Q: The target is a lipoprotein from Pseudomonadota: MGSKIRRKGRFFHTLKIGGVLAPLLSLSACWDEQPAMPPDAPGVSRPEEYSFGSATQAQDWQATRKVLGQLEGRFGEKSMRILARNLDSATDPQTIKAYYAERLTHQADWAEMPVSTFADRAWAFAFVSPNGKHVLAVEALNASESAGGIVPLNILTNLDEDKGSTQ

The starting design is an 84-residue minibinder: MKFKFNYDENEDIKEFIEFLDSLFNDDSTSSRTKEEEEKLKEEFLKLKKIYENSDDEKKIRKELKKFLKSFHEFFRKYDFKEFN

Predicted structure:
Amino acid sequence: MGSKIRRKGRFFHTLKIGGVLAPLLSLSACWDEQPAMPPDAPGVSRPEEYSFGSATQAQDWQATRKVLGQLEGRFGEKSMRILARNLDSATDPQTIKAYYAERLTHQADWAEMPVSTFADRAWAFAFVSPNGKHVLAVEALNASESAGGIVPLNILTNLDEDKGSTQ
Amino acid sequence: MKFKFNYDENEDIKEFIEFLDSLFNDDSTSSRTKEEEEKLKEEFLKLKKIYENSDDEKKIRKELKKFLKSFHEFFRKYDFKEFN
């Protein structure tokens, strides 16, 4: 039962460089674990299809693309996903940011990274994992762009997600 | 930029063309759709040239409708949004 555990030697052999520092490198490897994708923040809902007309769609795309362009080179052009949501336009953007900061910063030691978009019509923020390999960013149009009390909100991330079961 | 995009066939074509021009001269890009975005920009530049060189509003509106079909098709295929 325990004999296969000893075949992990490759990981331990690469840590021989600078023997005094090996425990620190092992601790860094333990920090590679990532949280599951957080649940949606309060005020966010999941549409089955795009909820907005062409004018809002163009602004939404421009704002989202600006954020994506700042992320995809570092975090993987083909790994970055855009998860479409609706945001209740009465929701304070700082409530959304605080929601993700608590789950990512407090529990997983993620840090905020700078990201920008078109501030006259949208807002955005991003958090990066401690090893620098994963990102979760949020972008949404300002409440002034609302249609029917909602605005488009997008989650941009390269976190892996279980795609096994539906409902 | 202070643009509020809201177009229908009765709105000012000049303002809409200026909005599209601003949209396509934005420096941020995604390499994921770069080729398709360049093709869409080329179609826009054809429309813009017709707008700048013609006083025939029917011709301009015909070309605008043609561009808008390509514009909407681009988003439907290449926005890459995941739902649910």

How does it sit?

A: Binder Leu23, Glu37, Phe74 and Phe75 gather around Trp61 on a target helix. The binder's loop at Ser30 to Arg32 reaches target Glu72 and Glu77, and its tail pairs with a target strand. Every binding verdict here comes from a prediction, and the structures too are computed rather than measured.

Q: The first trial puts leucine in place of binder Asp79, in helix 3, which has no steady target contact. Is binding better, worse or the same?

A: The same, as predicted. Leucine only grazes target Ile82, so the start remains the running best.

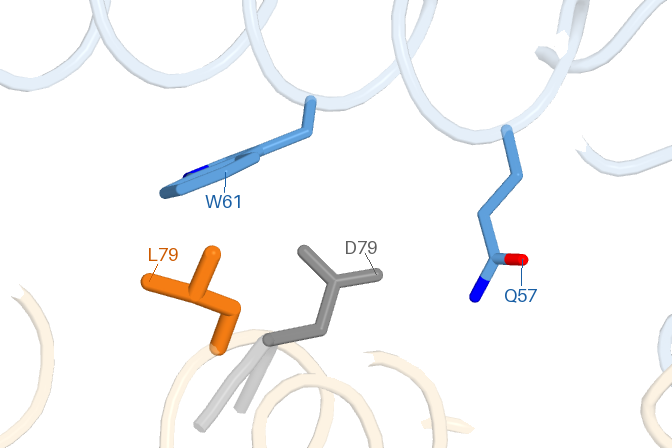
Leucine (orange) in place of Asp79 (gray), with target Gln57 and Trp61 (blue). Only one of the repeated predictions is pictured each time, with dashes for its possible hydrogen bonds; the text goes by what most predictions agree on, which may be fewer bonds.

Q: Binder loop residue Asp26 forms a salt bridge with target Arg65 and touches target Phe118. Is asparagine in its place likely to hurt?

A: No, predicted binding holds. Asparagine keeps the Phe118 contact without the bridge, suggesting the charge is dispensable.

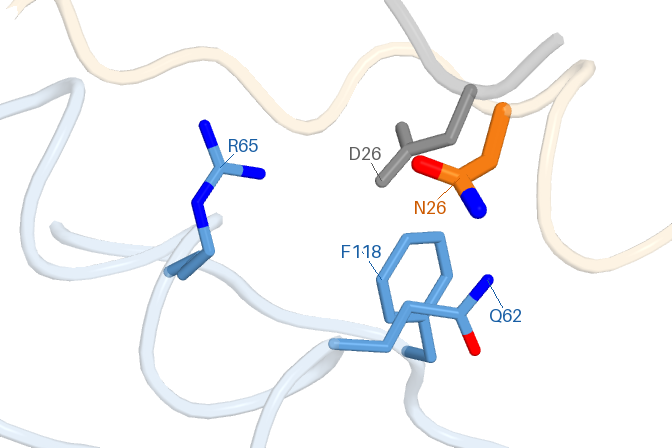
Asparagine in place of Asp26, with target Arg65 and Phe118.

Q: Binder Lys4, in the opening loop, has no steady partner. How does tyrosine in its place stack up against the running best?

A: Roughly level in the model. The ring merely brushes target Gln57.

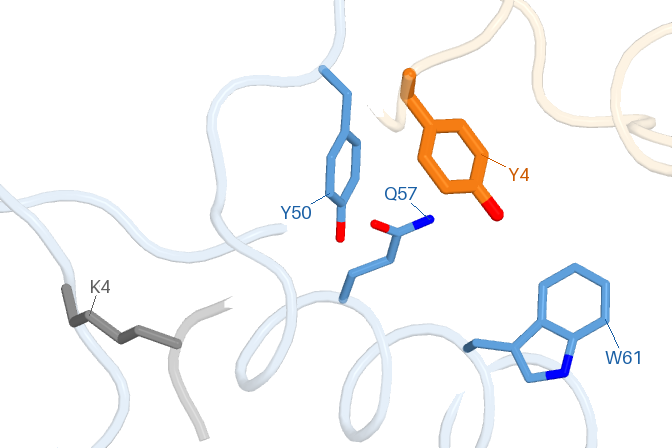
Tyrosine in place of Lys4, with target Tyr50, Gln57 and Trp61.

Q: Binder Phe75, in helix 3, rests on target Trp61, and the binder's terminal Asn84 makes a backbone hydrogen bond to target Arg46. Which way do leucine in place of Phe75 and isoleucine in place of Asn84 push binding?

A: Upward, by prediction, and both carry forward. Leucine meets target Gln57 and Trp61, while isoleucine lies against target Leu83 and bonds through its backbone to target Arg85. Binder Arg32 also gains a salt bridge to target Glu72. Better nonpolar packing may help, but neither mutation can be credited alone.

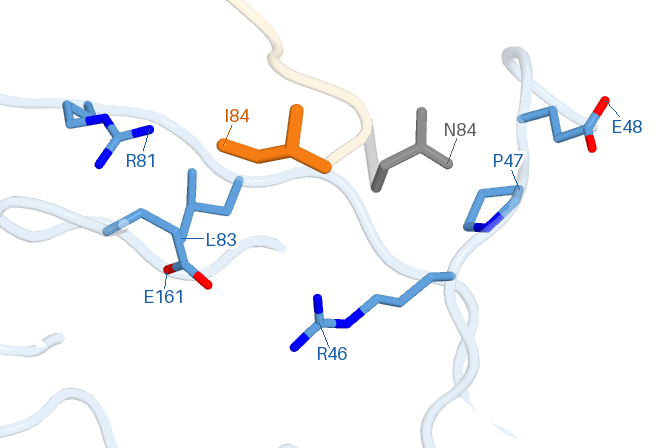
Isoleucine in place of Asn84, with target Arg46 and Leu83.

Q: In the binder's tail, Glu82 forms a salt bridge with target Arg81 and pairs backbones with target Ile82 and Ala84. Binder Phe83 covers target Pro47 through Tyr50. Is binding better, worse or the same with proline in place of Glu82 and tyrosine in place of Phe83?

A: Predicted to be far worse. No reliable pose emerges. Proline lacks the backbone hydrogen used in strand pairing, a plausible cause, though tyrosine may contribute.

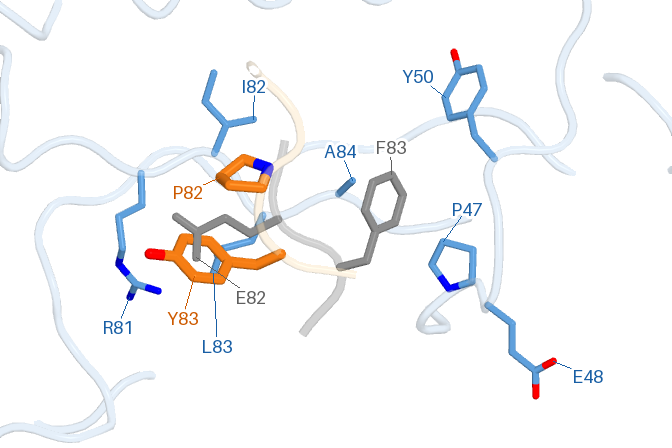
Proline in place of Glu82 and tyrosine in place of Phe83, with target Tyr50, Arg81 and Ile82.

Q: Binder Phe80, in the tail, grazes target Ile82. Is tyrosine in its place likely to hurt?

A: No, the modelled interaction stays about the same. Tyrosine makes similarly faint contact.

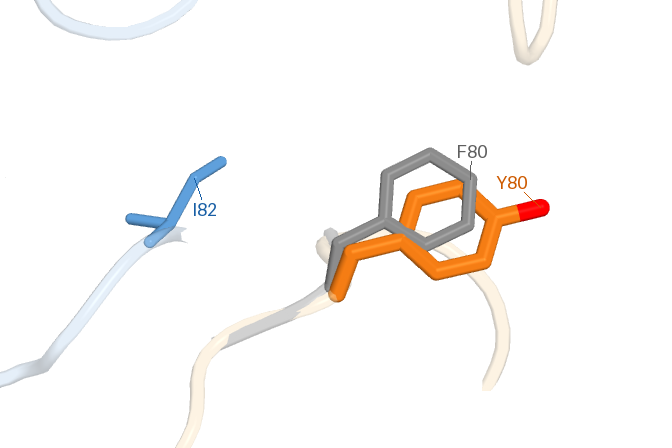
Tyrosine in place of Phe80, with target Ile82.

Q: Binder loop residue Arg32 pairs with target Glu72 and hydrogen bonds to the backbone of target Glu77 and Met80. How does glutamate in its place stack up?

A: Far behind in predicted binding. The binder cannot be placed confidently. Glutamate's side chain cannot donate those bonds, and this acidic patch probably repels it.

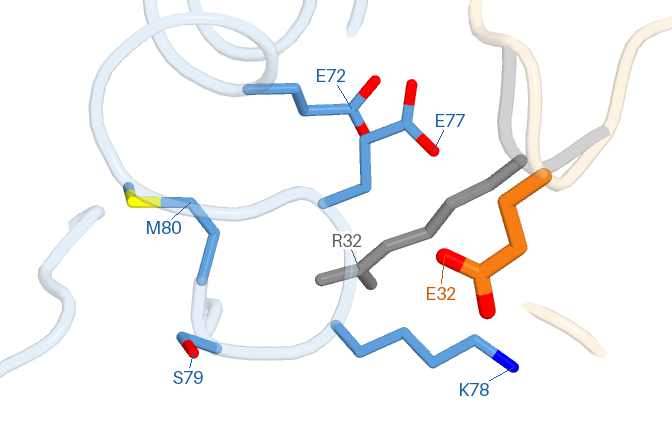
Glutamate in place of Arg32, with target Glu72, Glu77 and Met80.

Q: Binder Phe16, in helix 1, has no steady target contact. Which way does isoleucine in its place push binding?

A: Sharply upward in the prediction, and it is kept. Isoleucine has no steady contact either, though binder Phe24 now reaches target Trp61 and binder Arg32 loses its salt bridge. The helices may settle differently, but the contacts do not explain so large a gain.

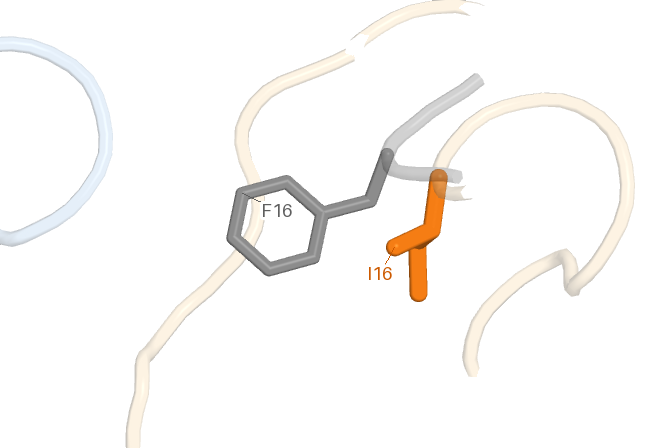
Isoleucine in place of binder Phe16.

Q: Binder Asp79 now brushes target Ile82. Is valine in its place better, worse or the same?

A: Better, as computed, and it joins the running best. Valine meets target Trp61, and the pose shifts, bringing the binder's opening loop against target Glu49 and Tyr50. Leucine made little difference here earlier, so valine's shape or the intervening mutations may matter more than hydrophobicity alone.

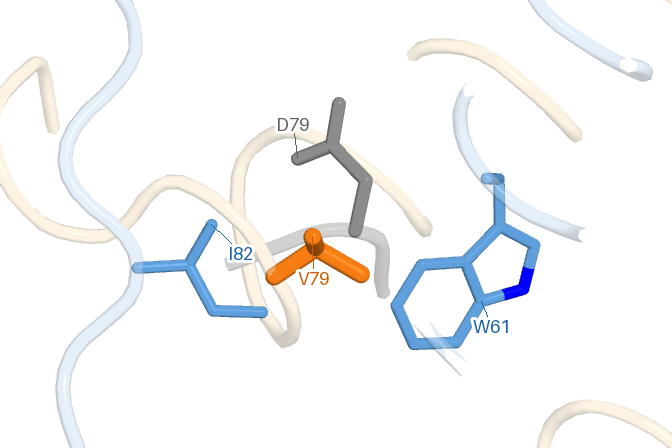
Valine in place of Asp79, with target Trp61 and Ile82.

Q: Binder Phe80 now nestles against target Tyr50, Ile82 and Ala84. Is tyrosine in its place likely to hurt in this setting?

A: No, binding is expected to hold. Tyrosine gains a hydrogen bond to target Asn154 but leaves Tyr50, perhaps an even trade.

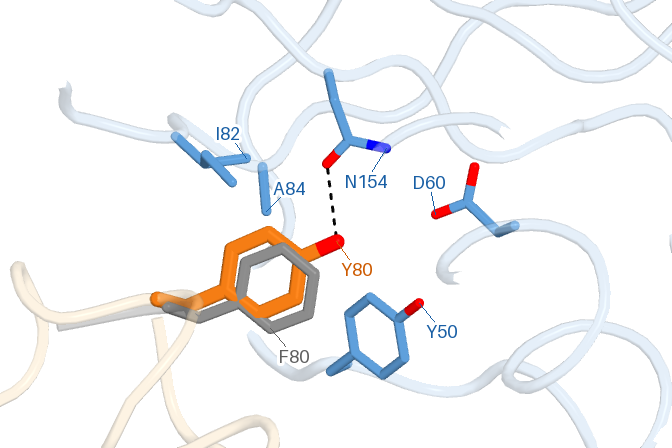
Tyrosine in place of Phe80, with target Tyr50, Ile82, Ala84 and Asn154.

Q: The binder's terminal Ile84 now lacks a steady partner. How does restoring asparagine in its place stack up?

A: Roughly level, by prediction. Asparagine finds no partner either, and isoleucine stays.

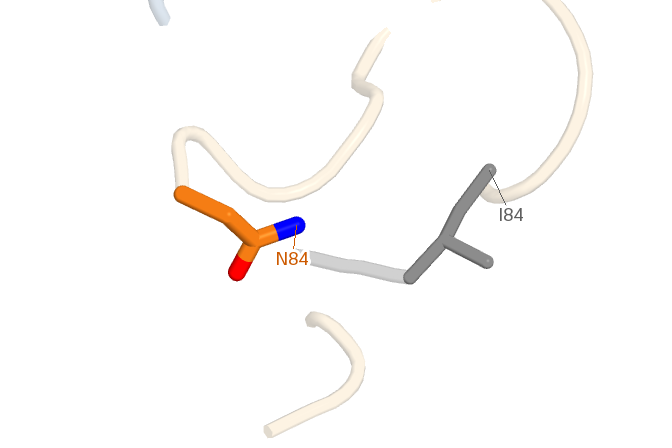
Asparagine in place of binder Ile84.

Q: Binder Leu23, in helix 1, sits against target Ala58, Trp61 and Gln62, its backbone bonded to target Arg65. Which way does tyrosine in its place push binding?

A: Steeply downward in the model. Tyrosine adds hydrogen bonds to Trp61 and Arg65, but the binder's opening loop loses contacts with target Glu49 and Tyr50. The ring may fit this site less well than leucine.

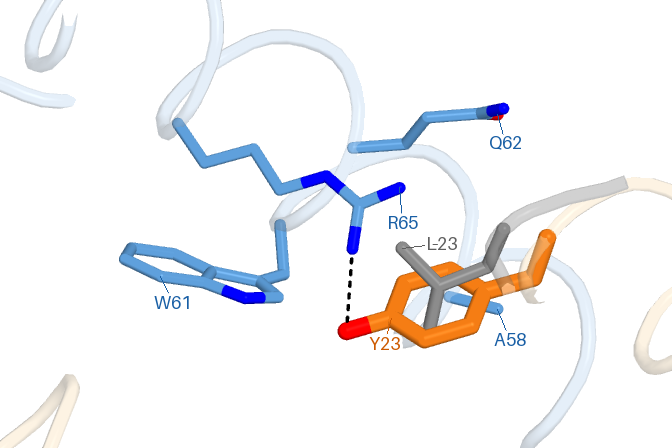
Tyrosine in place of Leu23, with target Ala58, Trp61, Gln62 and Arg65.

Q: Binder loop residue Ser28 touches target Lys66 and bonds through its backbone to target Arg65. Is valine in its place better, worse or the same?

A: Far worse, the prediction says. Valine touches both residues and target Phe118, but the hydrogen bond is gone. Its branched side chain may distort the loop.

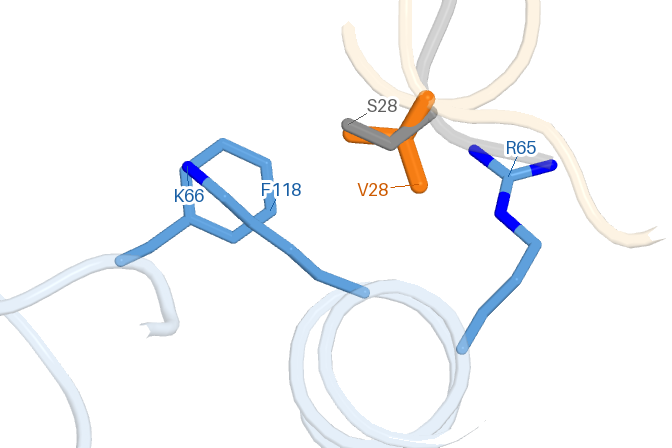
Valine in place of Ser28, with target Arg65, Lys66 and Phe118.

Q: Next door, binder Thr29 skims target Arg65, Gly69 and Glu72. Is glutamine in its place likely to hurt?

A: No, predicted binding stays about the same, as do those light contacts.

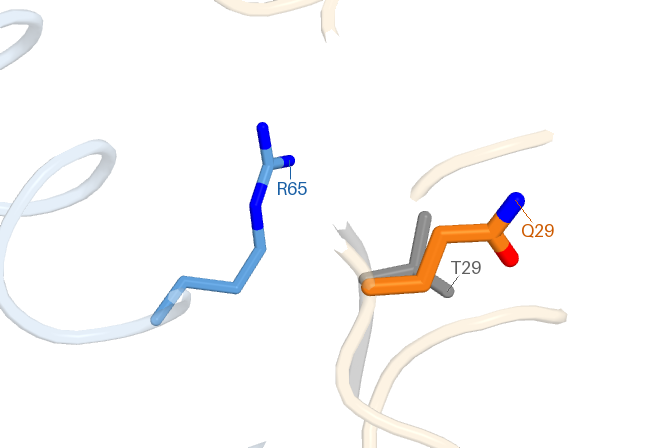
Glutamine in place of Thr29, with target Arg65.

Q: Binder Phe19, in helix 1, leans on target Ala55 and Gln59. How does alanine in its place stack up against the running best?

A: Ahead in predicted binding, so it carries forward. Alanine keeps the Ala55 contact, and binder Leu20 now reaches target Ala58. Less bulk probably lets the helices sit closer.

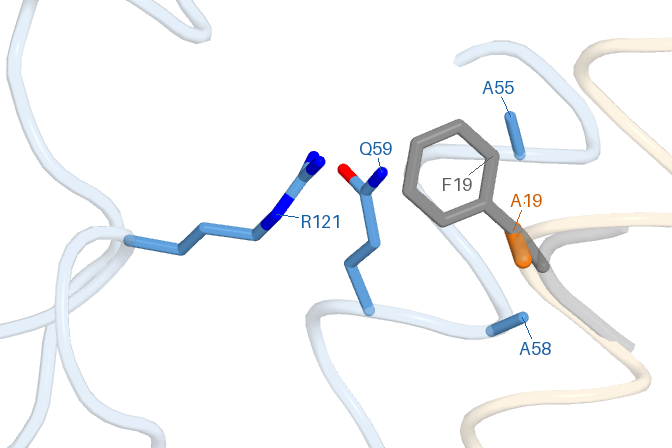
Alanine in place of Phe19, with target Ala55, Ala58 and Gln59.

Q: Binder Leu23 still contacts target Ala58, Trp61 and Gln62, while binder Glu82 only grazes target Ile82 and Leu83. Which way do aspartate in place of Leu23 and lysine in place of Glu82 push binding?

A: Far downward, as modelled. Aspartate gains a salt bridge to target Arg65 but loses Ala58 and Trp61, and lysine has no steady partner. Lost nonpolar packing is the likelier cause, though the mutations are not separated.

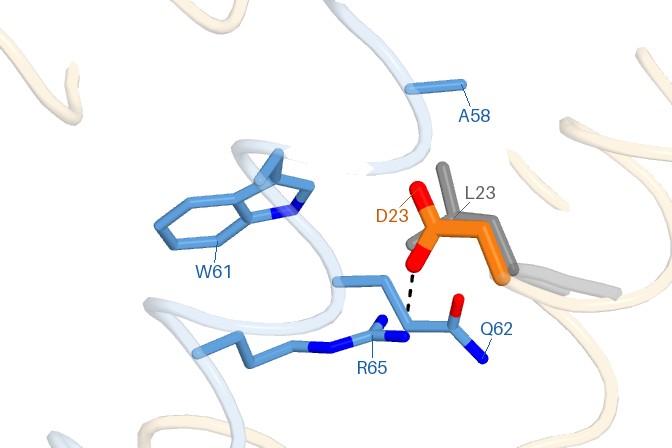
Aspartate in place of Leu23, with target Ala58, Trp61, Gln62 and Arg65.

Q: Binder Phe83, in the tail, now has no steady target contact. Is asparagine in its place better, worse or the same?

A: The same, by prediction. Asparagine also stays unengaged, probably because the tail's tip lies outside this interface.

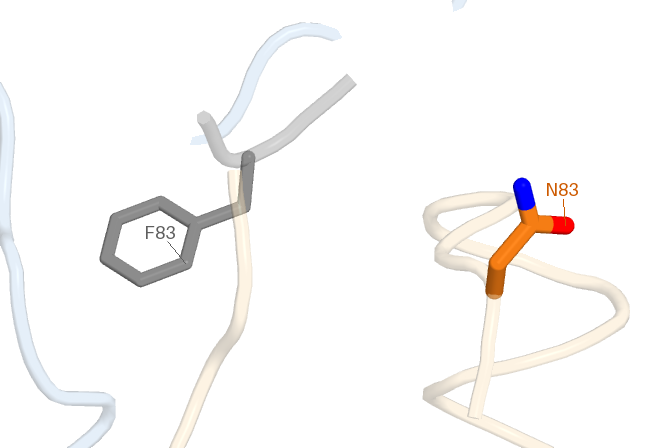
Asparagine in place of binder Phe83.

Q: Which design is best overall?

A: The one carrying Ile16, Ala19, Leu75, Val79 and Ile84: MKFKFNYDENEDIKEIIEALDSLFNDDSTSSRTKEEEEKLKEEFLKLKKIYENSDDEKKIRKELKKFLKSFHEFLRKYVFKEFI

It is predicted to bind far better than the start, with a confidently modelled interface.

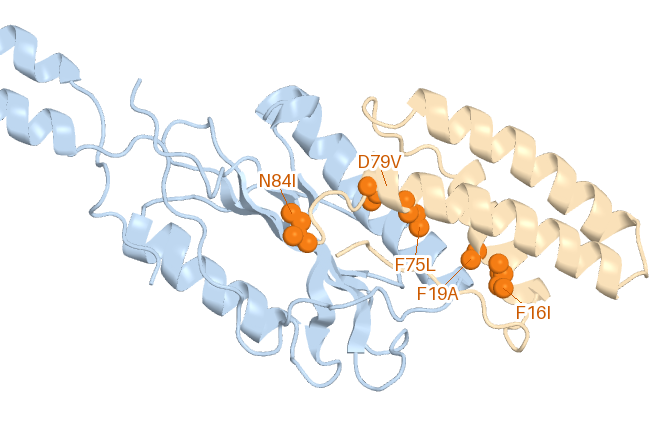
The final complex, with the target pale blue, the binder pale orange and side chains that differ from the start as orange spheres.

Q: What does this target want from a binder?

A: The predictions favor nonpolar side chains around target Trp61, supplied by binder Leu23, Phe74, Leu75 and Val79, with a small residue at binder position 19 and isoleucine over phenylalanine at 16. An aromatic ring at binder position 80 covers target Ile82 and Ala84, and the opening loop pairs with target Tyr50.

On the polar side, the favored design keeps binder Ser28 and Glu37 at target Arg65, and hydrogen bond donors at binder positions 30 to 32 facing target Glu72, Glu77 and Met80.

The predictions disfavor tyrosine at binder position 23, valine at 28 and glutamate at 32, as well as the pairings of Asp23 with Lys82 and Pro82 with Tyr83.